Student: The target is Solute-binding protein family 3/N-terminal domain-containing protein, from Bacillota bacterium.

Target sequence: MSGNYNVIASGMTITDERKEVVNFSEPYINAGLVIITRAGEQGIKGPEDLDGKRLAVQINSTGDLAATKMQEEEGIGIVSIKRFNQATDPFLELKNGAADAVVMDLPVAGAQMKASPGVYKIIGEAFTTEEYGLALRKSDTELLKKVNNALAALKTNGKYDELYQQYFGE

Starting minibinder: SRAIEMLRERLAEFGSEVNSDRLYEFGKSIVESLIRQTEGIPENDYPRIADIFFQADFALAILSYIDEEENQ

Structure prediction before any mutation:
Amino acid sequence: MSGNYNVIASGMTITDERKEVVNFSEPYINAGLVIITRAGEQGIKGPEDLDGKRLAVQINSTGDLAATKMQEEEGIGIVSIKRFNQATDPFLELKNGAADAVVMDLPVAGAQMKASPGVYKIIGEAFTTEEYGLALRKSDTELLKKVNNALAALKTNGKYDELYQQYFGE
Amino acid sequence: SRAIEMLRERLAEFGSEVNSDRLYEFGKSIVESLIRQTEGIPENDYPRIADIFFQADFALAILSYIDEEENQ
């Protein structure tokens, strides 16, 4: 691994492995995975209820990885996982009755559900914890302090909620 | 693409207002990373596009806050 890191990234999942090479801000988005169904679904209350179900996911998303792990490693009898290039396509599968559930990051699911009120529902709470932070070079310790102070201020003064509502709300 | 043009406009607006060259370079790095991510996203994949723009707008808001604090 190079000792000269020009690492500044948004949307970087905070992990212990990545913390070895960058500093992370406090999390600015919590993007845990949720199960989404048609609004009228009554048989799915959590991941264990995906036994016997057909899933749709966005290919190479965290939802795809989690659904695959549940099927291949965790013994949940998921019947099929269809993988799509666009985040909108799994929701069409739900609407058309070709899938029983979608597994997707909460903010991305929220954006889709905002576009189609009343068609879908999120089952319970997020069943994973995923946090994204800004990644900074290890040497940028004073900038990190300022970033965290700004993040806290923007959460307190309502700017964070304004932006979240603009893109993911309702 | 139009999404990439809109991201560049956000960076240009930030650049016209920010006082710190260091903060501008940080913001540029963030937006350029988001532009690269956007190149793989179809323009009609609006949930993915919304996620990209939330990240851009919030990151630039953080940097604008810091810049304002440093000029007080």

All structures and binding effects here are computed predictions rather than laboratory measurements.

If we introduce R22H/S29W/F54W/I62Y into the binder, should we expect an improvement?

Tutor: No, expect a large decline. In the starting design, F54 on helix 3 nestles among the target's Y28, I29, Y160, L163, Y164, Y167 and F168, while R22 forms a salt bridge with target D140. The variant has no reliable pose. Bulkier rings may crowd the interface, but no single mutation can be blamed.

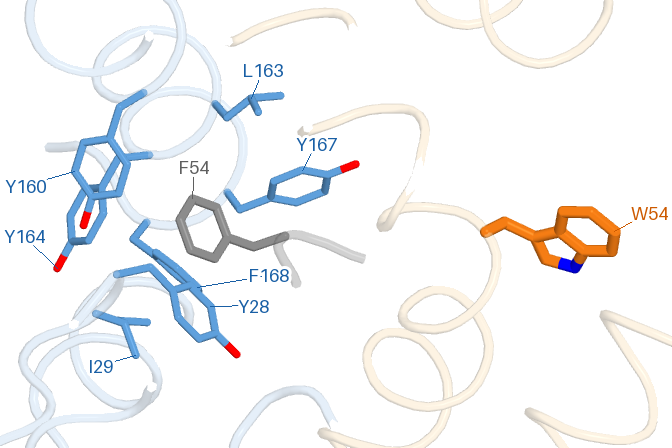
F54W overlaid on the earlier pose near target Y28, Y164 and Y167, with the old side chain gray, the new one orange and target residues blue. Here and below, any dashes link polar atoms that lie close in one sampled model; the description keeps to bonds found in a majority of the models.

Student: I only have budget for variants that improve binding. Does R10K/R22Q/R48K/F54G qualify?

Tutor: It doesn't; predicted binding falls sharply. The binder sits differently, with K10, K48 and G54 making no lasting contact and Q22 now meeting target Y167 and F168. Glycine leaves nothing to fill F54's aromatic pocket, which may contribute to the shift.

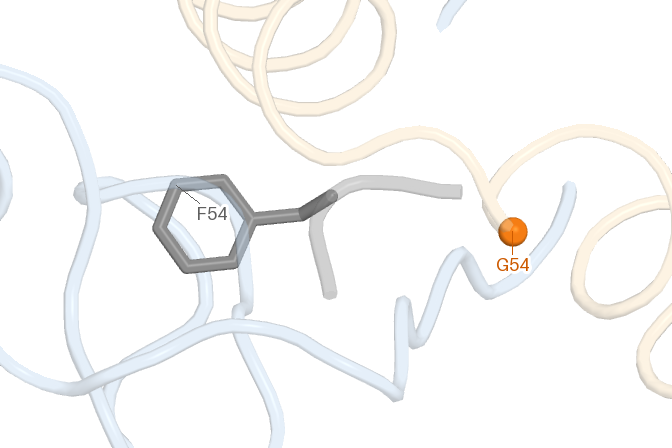
F54G, with the old binder overlaid on the new pose.

Student: Compared with the current lead, does F26W/P42S/P47I/F54K bind better?

Tutor: No, predicted binding is far weaker. Binder P42 and P47 originally rest against the target's Q86 to T88 stretch, and F26 against its I8, L136 and L143. The variant cannot be placed confidently. Burying a charged lysine in F54's pocket is one plausible cost.

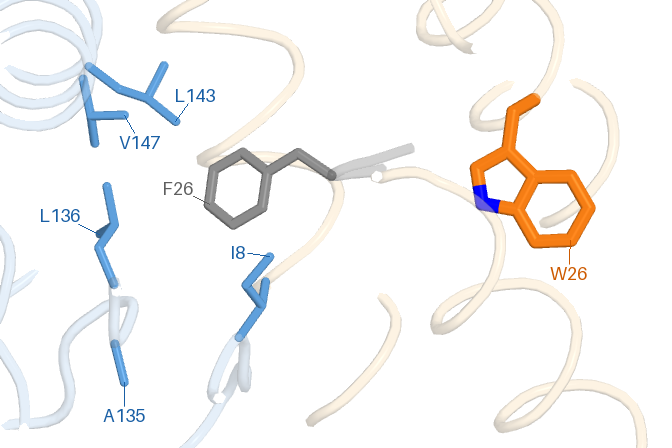
F26W overlaid on the earlier pose, near target I8, L136 and L143.

Student: Is it true that A61L leaves binding unaffected?

Tutor: No, binding is expected to drop steeply. Binder A61, on helix 3, only grazes target L154, yet leucine here is enough to leave the pose uncertain. There may be too little room for a larger side chain. The starting design remains the current lead.

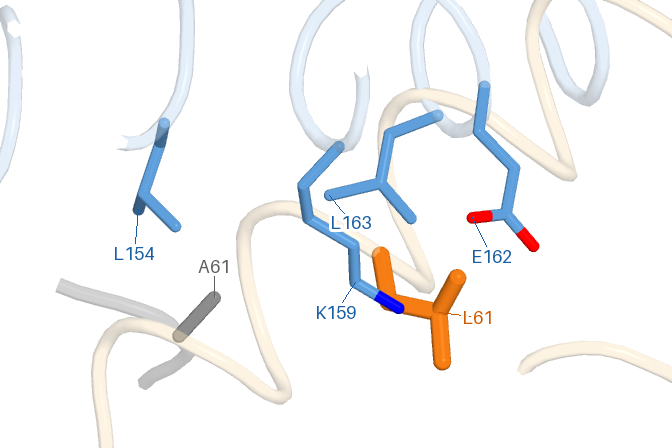
A61L overlaid on the earlier pose, near target L154 and L163.

Student: Does F53H show enhanced affinity over the current lead?

Tutor: Yes, predicted affinity is greatly enhanced, and this becomes the current lead. Both rings lie against target Y167 from helix 3, though histidine is smaller and more polar. Elsewhere, binder P42 and Q55 gain packing with target N85 and G11, binder F58 loses target L151, and binder D51 approaches the similarly charged target D105. These mixed changes don't explain so large a gain.

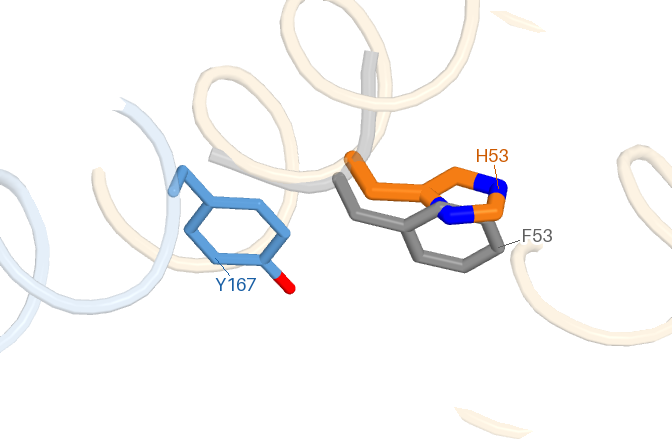
F53H beside target Y167.

Student: If we introduce S29V/I30Y/R48S/F54D, should we expect an improvement?

Tutor: No, expect a severe decline. In the current lead, R48 forms a salt bridge with target D105 and a hydrogen bond with target Q58, while S29 bonds to the backbone of target I8. No dependable pose emerges for the variant. It probably sacrifices those links, and aspartate seems ill suited to F54's hydrophobic pocket.

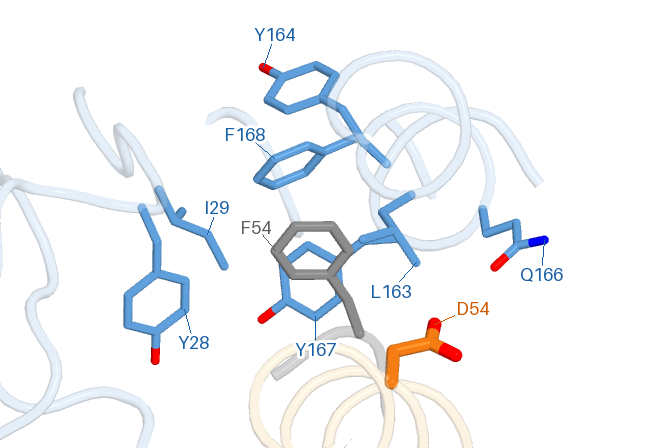
F54D among target Y28, I29, Y164, Y167 and F168.

Student: Does Y46F earn a place in a budget reserved for improvements?

Tutor: It doesn't; predicted binding is flat. At the start of helix 3, either ring contacts target T88, Q112 and A115. Removing the hydroxyl loses a hydrogen bond to Q112, which apparently matters little.

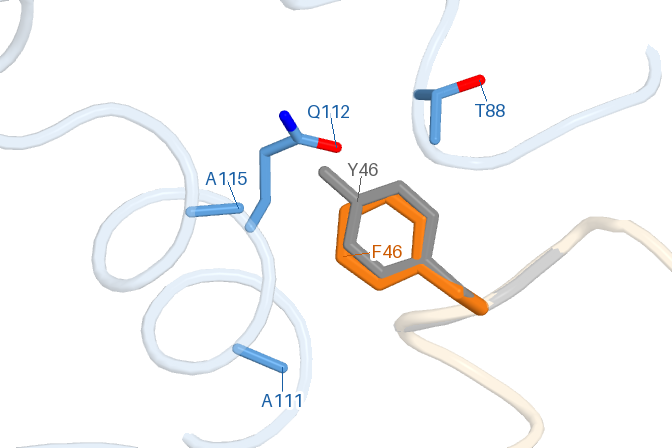
Y46F beside target T88, Q112 and A115.

Student: Against the current lead, does F26W improve binding?

Tutor: No, modelled binding is on a par. Tryptophan on helix 2 covers target I8 and L143, just as phenylalanine does. This tolerance suggests that the earlier decline involving F26W owes more to the accompanying mutations. Only F53H carries forward.

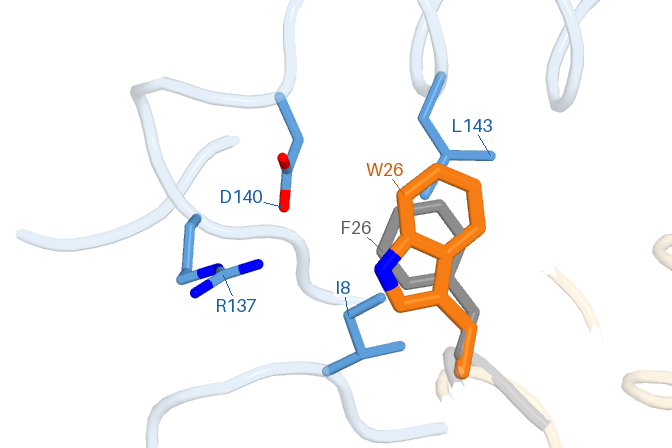
F26W near target I8, D140 and L143.

Student: Would P47Y/F54V/Q55E/I66L leave binding unaffected?

Tutor: No, predicted binding drops heavily. The current lead's Q55 hydrogen-bonds to target Y28, and its I66 lies against target K146, V147 and A150. The variant has no trustworthy pose. Valine may underfill F54's pocket while glutamate adds a charge next door, but the effects cannot be separated.

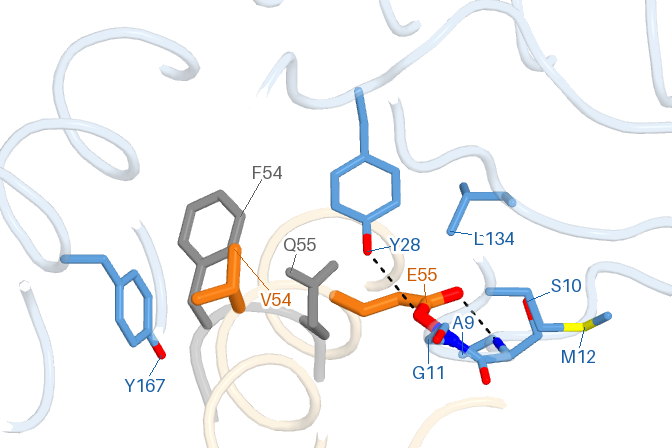
Q55E and F54V near target S10, G11, Y28 and Y167.

Student: Does F26Y/Y46F/D51F/F58I show enhanced affinity?

Tutor: Yes, predicted affinity is enhanced, and all four mutations join F53H in the current lead. On helix 3, D51 touches target V108 and F168 but sits near the target's negative D105. F51 removes that likely repulsion and lies against target I29, A31, P107, V108 and Y132, a largely hydrophobic patch. Binder Y26 and F46 retain their packing partners, while I58 keeps target Y28 and Y160 but gives up L154 and L163. D51F is a tempting explanation, though it isn't isolated.

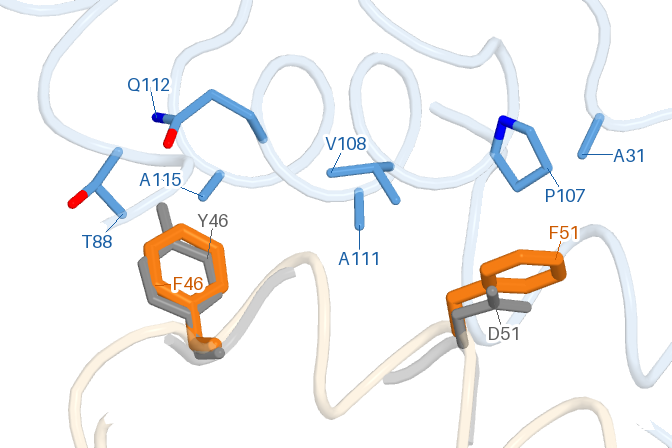
D51F and Y46F near target A31, P107, V108 and Q112.

Student: If we add I66M, should we expect the binder to improve?

Tutor: No, expect no meaningful change. Near the end of helix 3, methionine keeps target K146 and V147 but loses A150. The salt bridges from binder R22 and E70 disappear, while helix 2 gains contacts with target V7, S10 and G11, perhaps compensating.

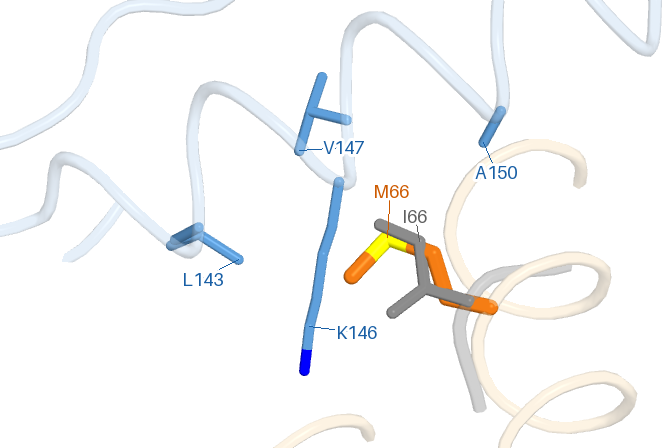
I66M beside target K146, V147 and A150.

Student: Does R10K/R22Q/D45R/E69I qualify for my improvements-only budget?

Tutor: It doesn't; computed binding goes down a long way. The binder loses R10's hydrogen bond to target Y167 and R22's salt bridge to target D140. Its loop residue D45 bonds to target Q58 and the A87 backbone, whereas arginine merely brushes target T88. Binder E69 has little contact to lose. The combined loss of polar links may explain the decline.

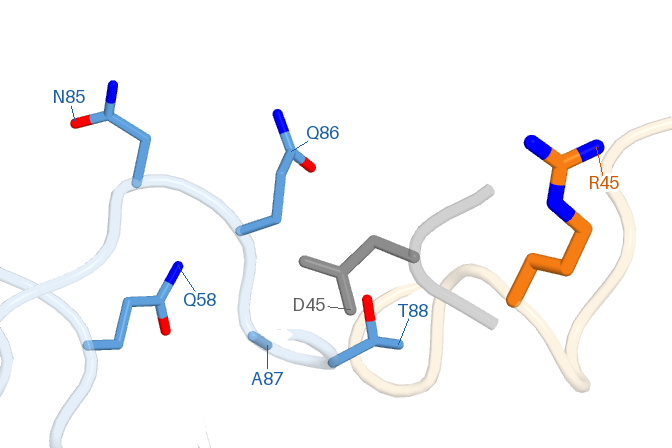
D45R near target Q58, Q86, A87 and T88.

Student: Compared with the current lead, does S29T bind better?

Tutor: No, predicted binding is about level. This helix 2 serine only skims the target's Y5 to I8 stretch, and threonine likewise skims N6 and I8. The extra methyl group seems to find little to grip.

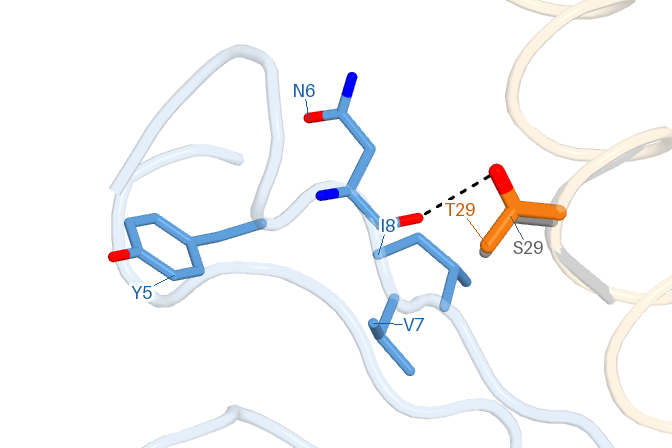
S29T alongside target Y5, N6, V7 and I8.

Student: Is it true that Y26F/I30V/P47E/H53L makes no difference to binding?

Tutor: No, a large drop is predicted. Binder P47 fits against target A87, T88, V108 and Q112; glutamate loses that fit and brings a negative charge near target D105. The binder's preceding loop also loses contacts with target Q58 and Q86. Its F26 and V30 touch target I8, and L53 still meets target Y167, so P47E is the likeliest culprit, although unproven.

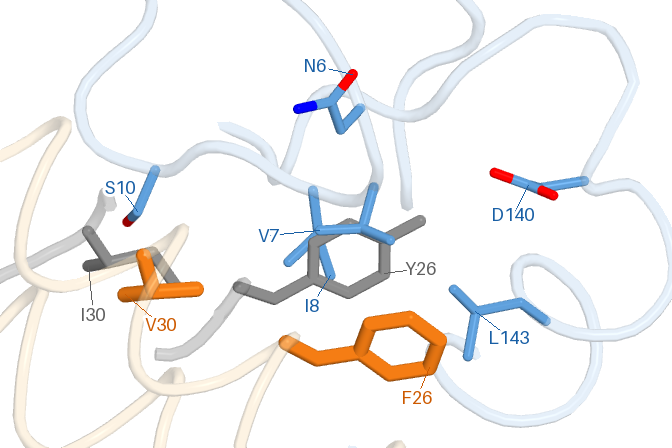
Y26F and I30V near target V7, I8, S10 and L143.

Student: Does Y26F/I30V/N44D/F51L show enhanced affinity over the current lead?

Tutor: No, predicted affinity is comparable, so the current lead stays. Binder L51 keeps target P107 and V108, trading the ring's other contacts for F168, which suggests an aliphatic side chain can serve here. Binder F26 still meets target L143, while V30 and D44 make only glancing contact. Since Y26F/I30V is tolerated here, the previous decline points toward P47E or H53L.

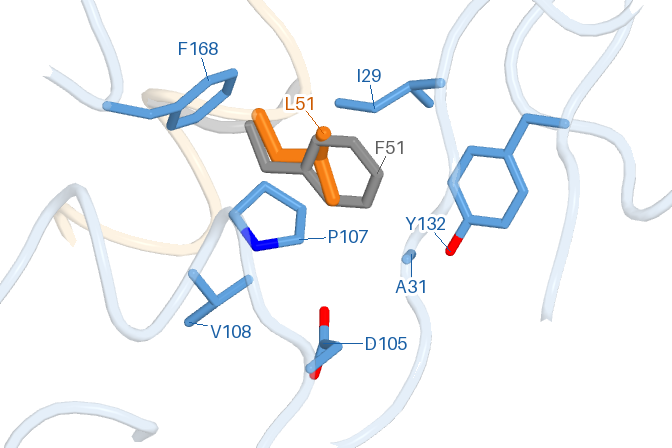
F51L near target P107, V108 and F168.

Student: If we introduce Y26F/R36E/H53F/I62E, should we expect an improvement?

Tutor: No, expect a steep decline. Binder I62 sits among target L134, V147, L151 and L154, where glutamate would probably be costly to bury. H53F also reverses a favorable mutation, while R36 has no stable contact to lose. With no reliable pose for the variant, the cause remains an inference.

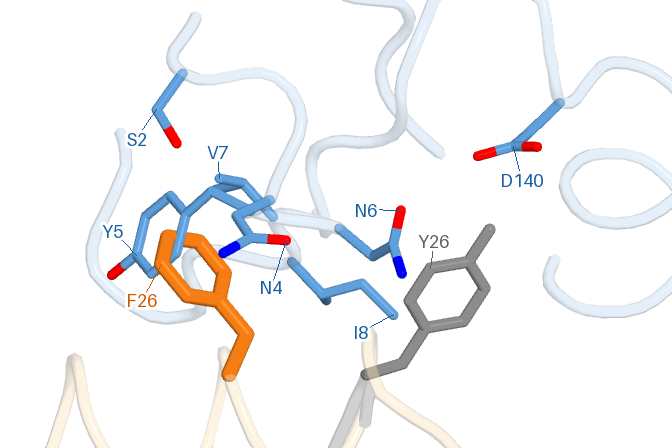
Y26F overlaid on the earlier pose, near target V7, I8 and D140.

Student: Which design is best overall?

Tutor: The one carrying F26Y/Y46F/D51F/F53H/F58I. It is predicted to bind far better than the start, with a confidently modelled interface.

Final sequence: SRAIEMLRERLAEFGSEVNSDRLYEYGKSIVESLIRQTEGIPENDFPRIAFIHFQADIALAILSYIDEEENQ

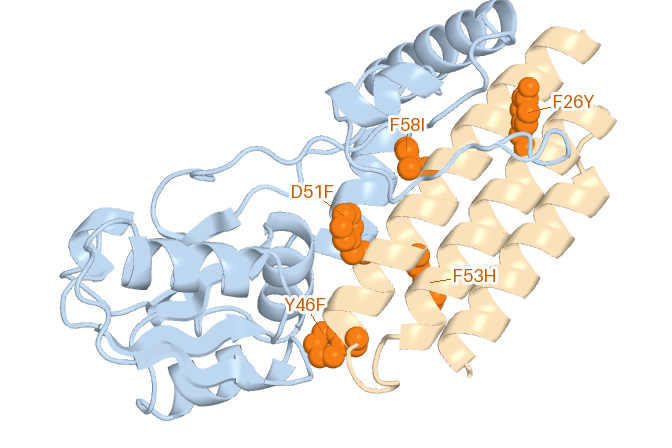
The final complex, with the target pale blue, the binder pale orange and side chains that differ from the start as orange spheres.

Student: What does this target want from a binder?

Tutor: The predictions favor a largely hydrophobic face on helix 3: P47 against target A87 and V108, phenylalanine or leucine at 51 beside target P107, F54 in the aromatic pocket, and I62 against target V147 and L154. They prefer histidine to phenylalanine at binder position 53 and alanine to leucine at 61, while accepting different aromatic rings at 26 and 46.

Around that face, the favored design keeps polar links from binder R10 and D57 to target Y167, and from binder R22, D45, R48 and Q55 to target D140, Q58, D105 and Y28, respectively.

The predictions argue against replacing F54, putting charge at binder position 62, bringing acidic side chains near target D105, or removing several polar links together, though these warnings all come from variants with multiple mutations.